Designing a minibinder against a phage tail assembly protein

The target was a phage tail assembly protein from Betaproteobacteria.

Target sequence: MNLAELKNVGAFIPAEPVKVPVEWKGYTFDVWVKRLSFGDVESLFAADDRSRSARMIAAALLLGENKEPISYEDAYRLDVSLASKLIEAFNSVNGVQPGN

Starting binder sequence: SPKAEDLTLGEQQAIIDEAIAELKAVLAELIAEGKRKRFDKMQLFLAYIQADNKVIELGEKMEGFANGDEAEREMMELVDREFDDLVRELQ

Backbone model:
């Protein structure tokens, strides 16, 4: 198994983010969640005094049809109930072990 | 799960207190295992996701409660603090 064969069987993260439905305060909308690479995950668990949850949102969540990222500062200031929904979306995409 | 409208405020608080206690027990086990096995960053990530999923699960039991959102915020902050401490210890 070489690198080309690994790419052909999907060993590397896809570039396309995953669409995830969200419901919050009666609003229903889709967000986009990037699959994080091994290196991205290592960066999230480097020593850092910033919020890990906000860094996860900033690293992976994209909003609207233009797939705009949420800055760390904006993620940090989110209403806690919305932040929880976005973390749930993040976990649904990035917390799943590859099945095969 | 009982709905908020079917519970007194005291009953709601008892459910919140039990949820926080359950989270603390889960975190204590995850943290102890992380220290014992010297988790690497991927193991820390998967453990953190497990803790986040537990907060979400417990938060669903408190939907609509007077203090449900505050309790969920406290649980999220507790997970962050415990994992920050673990990361620093393992460095």
């Amino acid at each position: 198994m070489n690198l080309a064969e690994l790419k052909n069987v999907g060993a590397f993260i896809p570039a396309e983010p995953v669409k995830v439905p969200v419901e919050w305060k009666g609003y229903t909308f889709d967000v986009w969640v990037k699959r994080l690479s091994f290196g991205d995950v290592e960066s999230l668990f480097a020593a850092d005094d910033r919020s890990r949850s906000a860094r996860m949102i900033a690293a992976a969540l994209l909003l609207g049809e233009n797939k705009e990222p949420i800055s760390y500062e904006d993620a940090y200031r989110l209403d806690v109930s919305l932040a929880s929904k976005l973390i749930e979306a993040f976990n649904s995409v990035n917390g799943v072990q590859p099945g095969n | 799960s009982p709905k908020a409208e079917d519970l007194t405020l005291g009953e709601q608080q008892a459910i919140i207190d039990e949820a926080i206690a359950e989270l603390k027990a889960v975190l204590a086990e995850l943290i102890a295992e992380g220290k014992r096995k010297r988790f690497d960053k991927m193991q820390l990530f998967l453990a953190y996701i497990q803790a986040d999923n537990k907060v979400i699960e417990l938060g669903e039991k408190m939907e609509g409660f007077a203090n449900g959102d505050e309790a969920e915020r406290e649980m999220m902050e507790l997970v962050d603090r415990e994992f920050d401490d673990l990361v620093r210890e393992l460095q």

All structures and binding effects described here were predicted by computation, and none was measured.

Round 1. Carrying L44->F, the binder was predicted to hold the target more weakly than its parent, the starting design. In the binder's second helix, L44 had rested against target F45. The phenylalanine could not be placed reliably, so crowding by the larger ring was only a possible explanation. Leucine stayed.

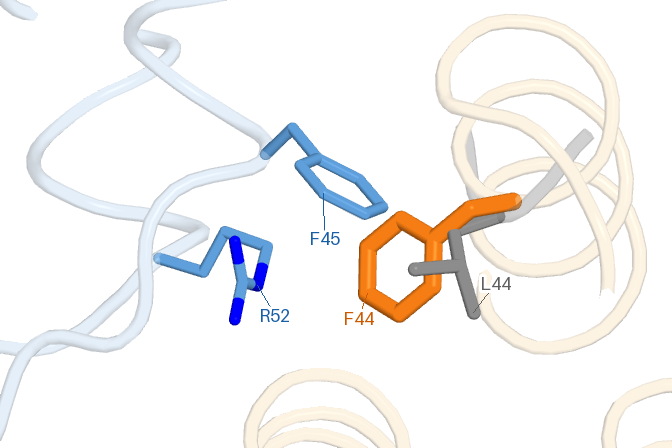
L44->F near target F45 and R52, with the old side chain in gray, the new one in orange and target residues in blue. These views use one predicted model apiece and draw its polar contacts as dashes; only those that persist from model to model count as bonds in the text.

Round 2. Introducing Y48->M greatly raised the binder's predicted affinity. The tyrosine, on helix 2, had lain against target F45, R52 and M56 and hydrogen-bonded to S53. Methionine gave up that bond but kept the other contacts, while the binder's own F45 newly reached target L44 and N94. A slimmer side chain probably let the helix settle more closely. This variant became the parent.

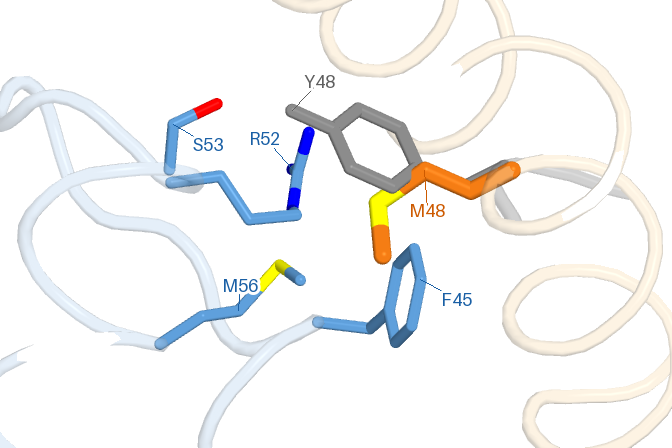
Y48->M with target F45, R52, S53 and M56.

Round 3. Here F83->I sharply lowered predicted binding. Both side chains at this helix 3 position only grazed target R52, although binder F45 lost its contact with target N94. The direct contacts did not explain so large a drop, and the ring may instead have supported the binder's own fold. Phenylalanine was retained.

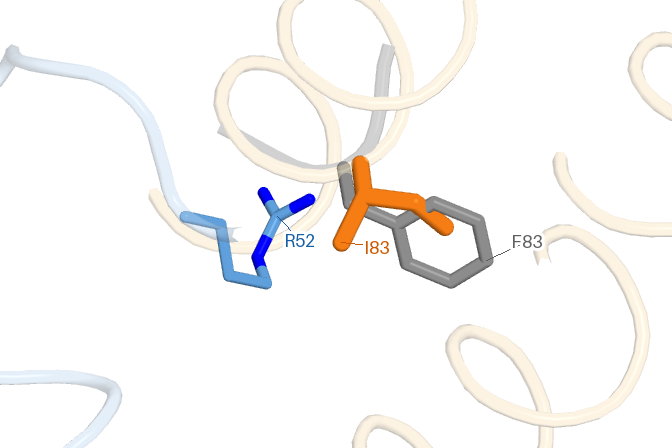
F83->I beside target R52.

Round 4. With I49->E, the modelled interaction was far weaker than the parent's. The isoleucine, on helix 2, had fitted against target N91 and G95, whereas the glutamate's position was uncertain. A likely reason was the cost of stripping water from a charged group at a site suited to a nonpolar one. The substitution was dropped.

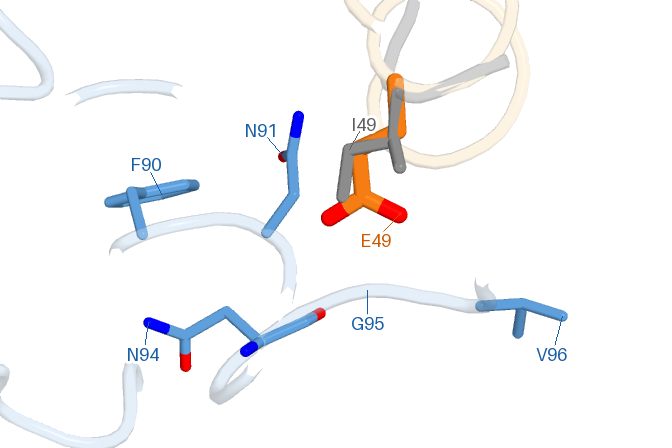
I49->E with target F90, N91, N94, G95 and V96.

Round 5. Introducing K41->S lowered the computed affinity. The lysine, on helix 2, had stretched along target E42 and F45, but serine reached only E42. Lysine plausibly suited both neighbors, offering a positive charge to the acid and a hydrocarbon stem to the ring. A new salt bridge from binder R88 to target D49 did not make up the difference, and K41 stayed.

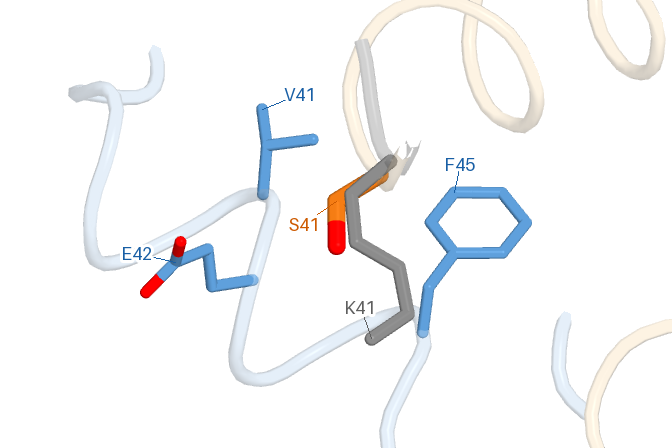
K41->S with target V41, E42 and F45.

Round 6. Here E72->L raised predicted binding. The glutamate, on helix 3, had hydrogen-bonded to target S84, and leucine instead nestled against target V80 and S84. Elsewhere, binder F45 gained target L36 while binder M48 lost target M56. Covering the nonpolar valine was apparently worth more than the hydrogen bond. The substitution joined Y48->M in the parent.

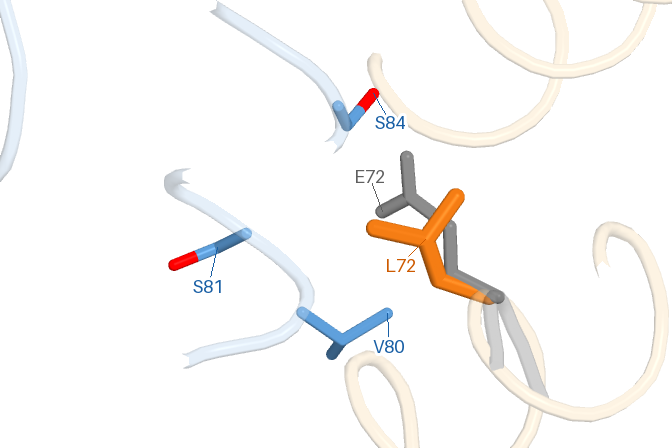
E72->L with target V80, S81 and S84.

Round 7. Carrying I56->Q, the binder formed a weaker predicted interaction than the parent. This helix 2 isoleucine had leaned on target I87 and E88. Glutamine kept E88 and hydrogen-bonded to the side chain and backbone of target S84, but let go of I87. Binder M48 and M76 gained contacts, while binder F45 lost target L36 and binder N53 lost its bond to target N91. The new polar bonds seemingly could not repay the lost nonpolar fit, so I56 remained.

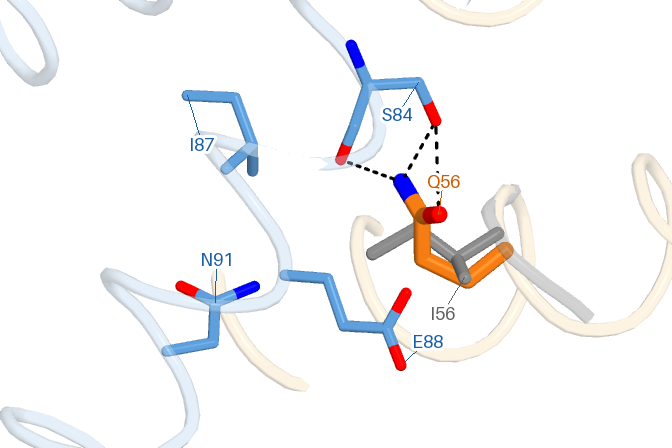
I56->Q with target S84, I87, E88 and N91.

Round 8. Introducing N53->G left the expected affinity about the same. The asparagine, on helix 2, had touched and hydrogen-bonded to target N91, which glycine scarcely reached. That bond probably contributed little, as often happens when water can serve either partner equally well. The parent kept N53.

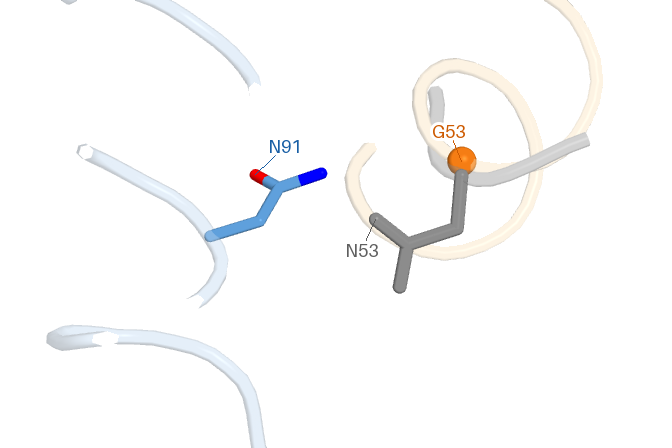
N53->G beside target N91.

Round 9. Here D80->L lowered modelled binding. Both residues lay against target R52 from helix 3, and the variant even added contacts between binder M48 and target M56 and between binder L72 and target S81. The loss may have been electrostatic, since an aspartate complements a nearby arginine in a way that leucine cannot. Aspartate stayed.

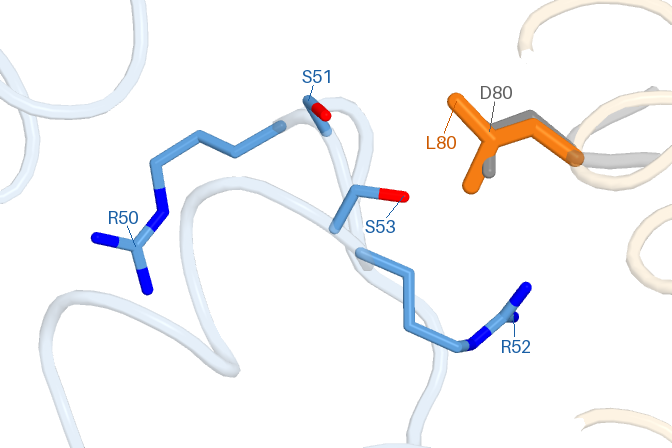
D80->L with target R50, S51, R52 and S53.

Round 10. With D84->Y, the predicted interaction roughly matched the parent's. The aspartate, on helix 3, had only brushed target R50, and tyrosine made similarly faint contact with target D48 and R50. In this parent the position appeared to lie at the rim of the interface, where a large ring found little to grip. The substitution was not kept.

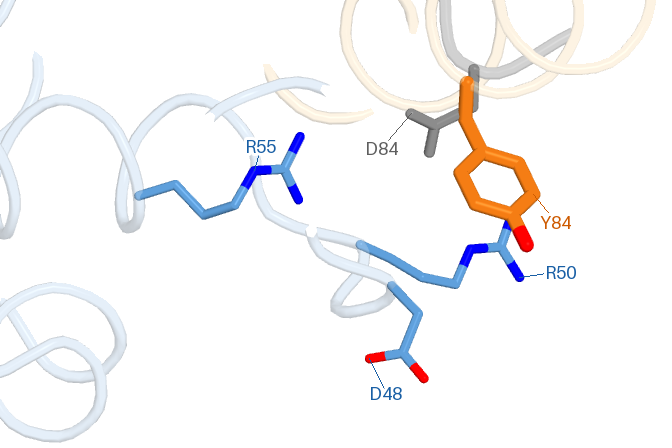
D84->Y with target D48, R50 and R55.

Round 11. Introducing M48->D kept the computed affinity about level. Methionine had contacted target F45 and R52, and aspartate still touched the ring while forming a salt bridge with the arginine. Binder D80 gained hydrogen bonds to target S51 and S53, and binder L72 reached target S81, but binder F45 lost target L44. The polar gains seemed to balance the reduced nonpolar contact, and M48 stayed.

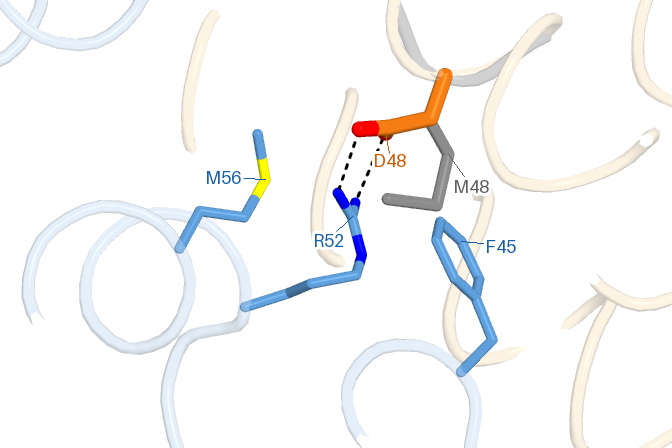
M48->D with target F45, R52 and M56.

Round 12. Here D52->Q raised predicted binding. The aspartate, on helix 2, had simply rested on target I87. Glutamine preserved that contact and added hydrogen bonds to target S53 and N91. Binder F45 and M48 both gained target M56, and binder M76 gained target A83, although binder D69 left target V80. A longer, neutral side chain able to donate and accept hydrogen bonds probably suited this partly nonpolar site. The variant became the parent.

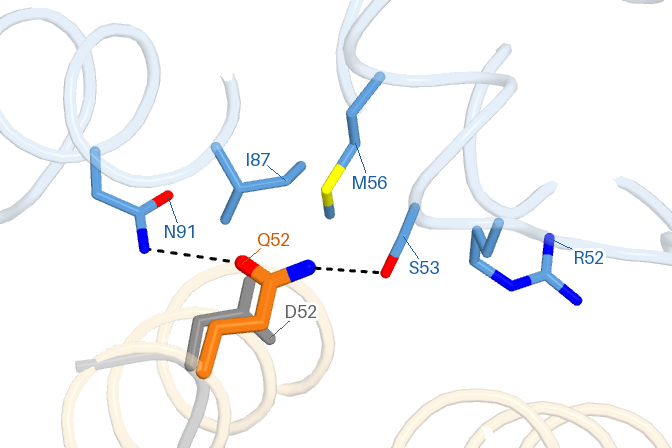
D52->Q with target R52, S53, M56, I87 and N91.

Round 13. Carrying R88->N, the binder was expected to bind about as well as the parent. The arginine, near the end of helix 3, had formed a salt bridge with target D48, while asparagine found no lasting partner. The bridge was probably exposed to water and worth little. The parent was unchanged.

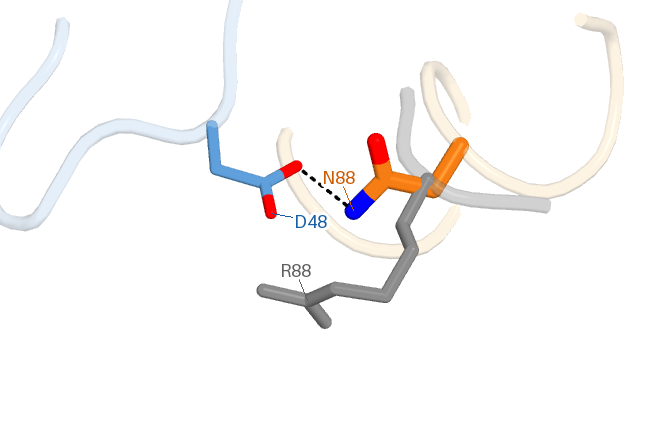
R88->N beside target D48.

Round 14. Introducing V87->E lowered the predicted affinity. The valine, on helix 3, had sat against target F45. Glutamate kept that contact and added a salt bridge to target R52, but binder M48 lost target F45 and binder F45 lost target N94. A charge at this position may have unsettled the central nonpolar cluster, so valine stayed.

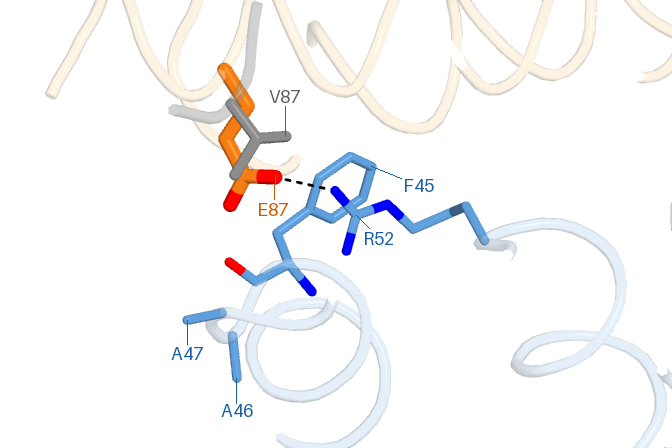
V87->E with target F45, A46, A47 and R52.

Round 15. Here M48->D, made in the parent that now held Q52, lowered computed binding. Aspartate again touched target F45 and paired with R52, and binder D80 also engaged that arginine. This time, however, position 48 gave up contact with target M56, and binder Q52 lost its bond to target N91. Binder F45 and M76 also lost target L36 and A83, respectively. The substitution had been neutral in round 11, which suggested that the newer parent had more to lose. Methionine was retained.

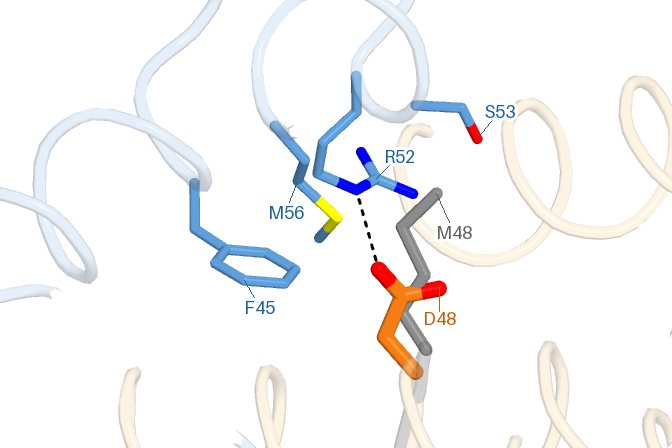
M48->D with target F45, R52, S53 and M56.

Round 16. Carrying L46->N, the binder formed a stronger predicted interaction than the parent. The leucine, on helix 2, had made no persistent contact with the target, and asparagine only skimmed target Q97. These contacts did not account for the gain, though a polar residue may have been better suited to the edge of the interface. The substitution was kept.

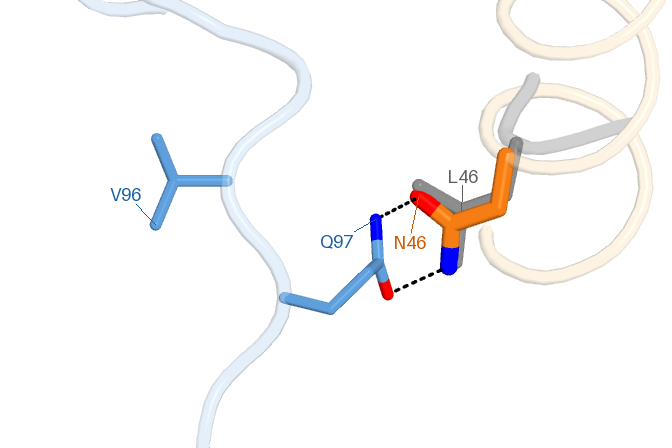
L46->N with target V96 and Q97.

The best design overall carried L46->N + Y48->M + D52->Q + E72->L. It was predicted to bind far better than the starting design, and its interface was modelled with confidence.

Final binder sequence: SPKAEDLTLGEQQAIIDEAIAELKAVLAELIAEGKRKRFDKMQLFNAMIQAQNKVIELGEKMEGFANGDEALREMMELVDREFDDLVRELQ

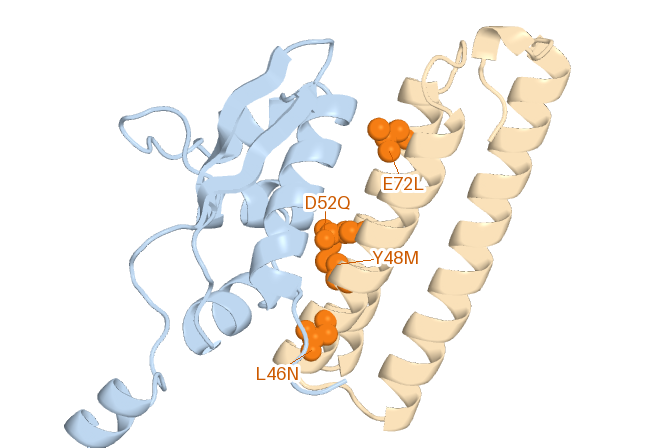
The whole final complex, with the target in pale blue, the binder in pale orange and the side chains that differ from the start as orange spheres.

Against this target, the predictions favored a nonpolar center. Binder L44, F45, M48 and V87, together with the stem of K41, gathered around target F45, and binder F45 and M48 also reached target M56. At position 48, methionine did far better than tyrosine, while aspartate matched it only before Q52 was present. Along the target stretch from V80 to G95, the preferred binder residues were aliphatic ones at 49, 56 and 72. Polar side chains were favored in particular places: a neutral glutamine at 52 linking target S53 and N91, an aspartate at 80 near target R52 and, for less clear reasons, an asparagine at 46. Binder positions 53, 84 and 88 tolerated the substitutions tried there.

The predictions argued against aromatic rings at binder positions 44 and 48, glutamate at 49 or 87, glutamine at 56, shortening K41 and removing the ring of F83. An added hydrogen bond or salt bridge tended to be favored only when the surrounding nonpolar contacts were preserved.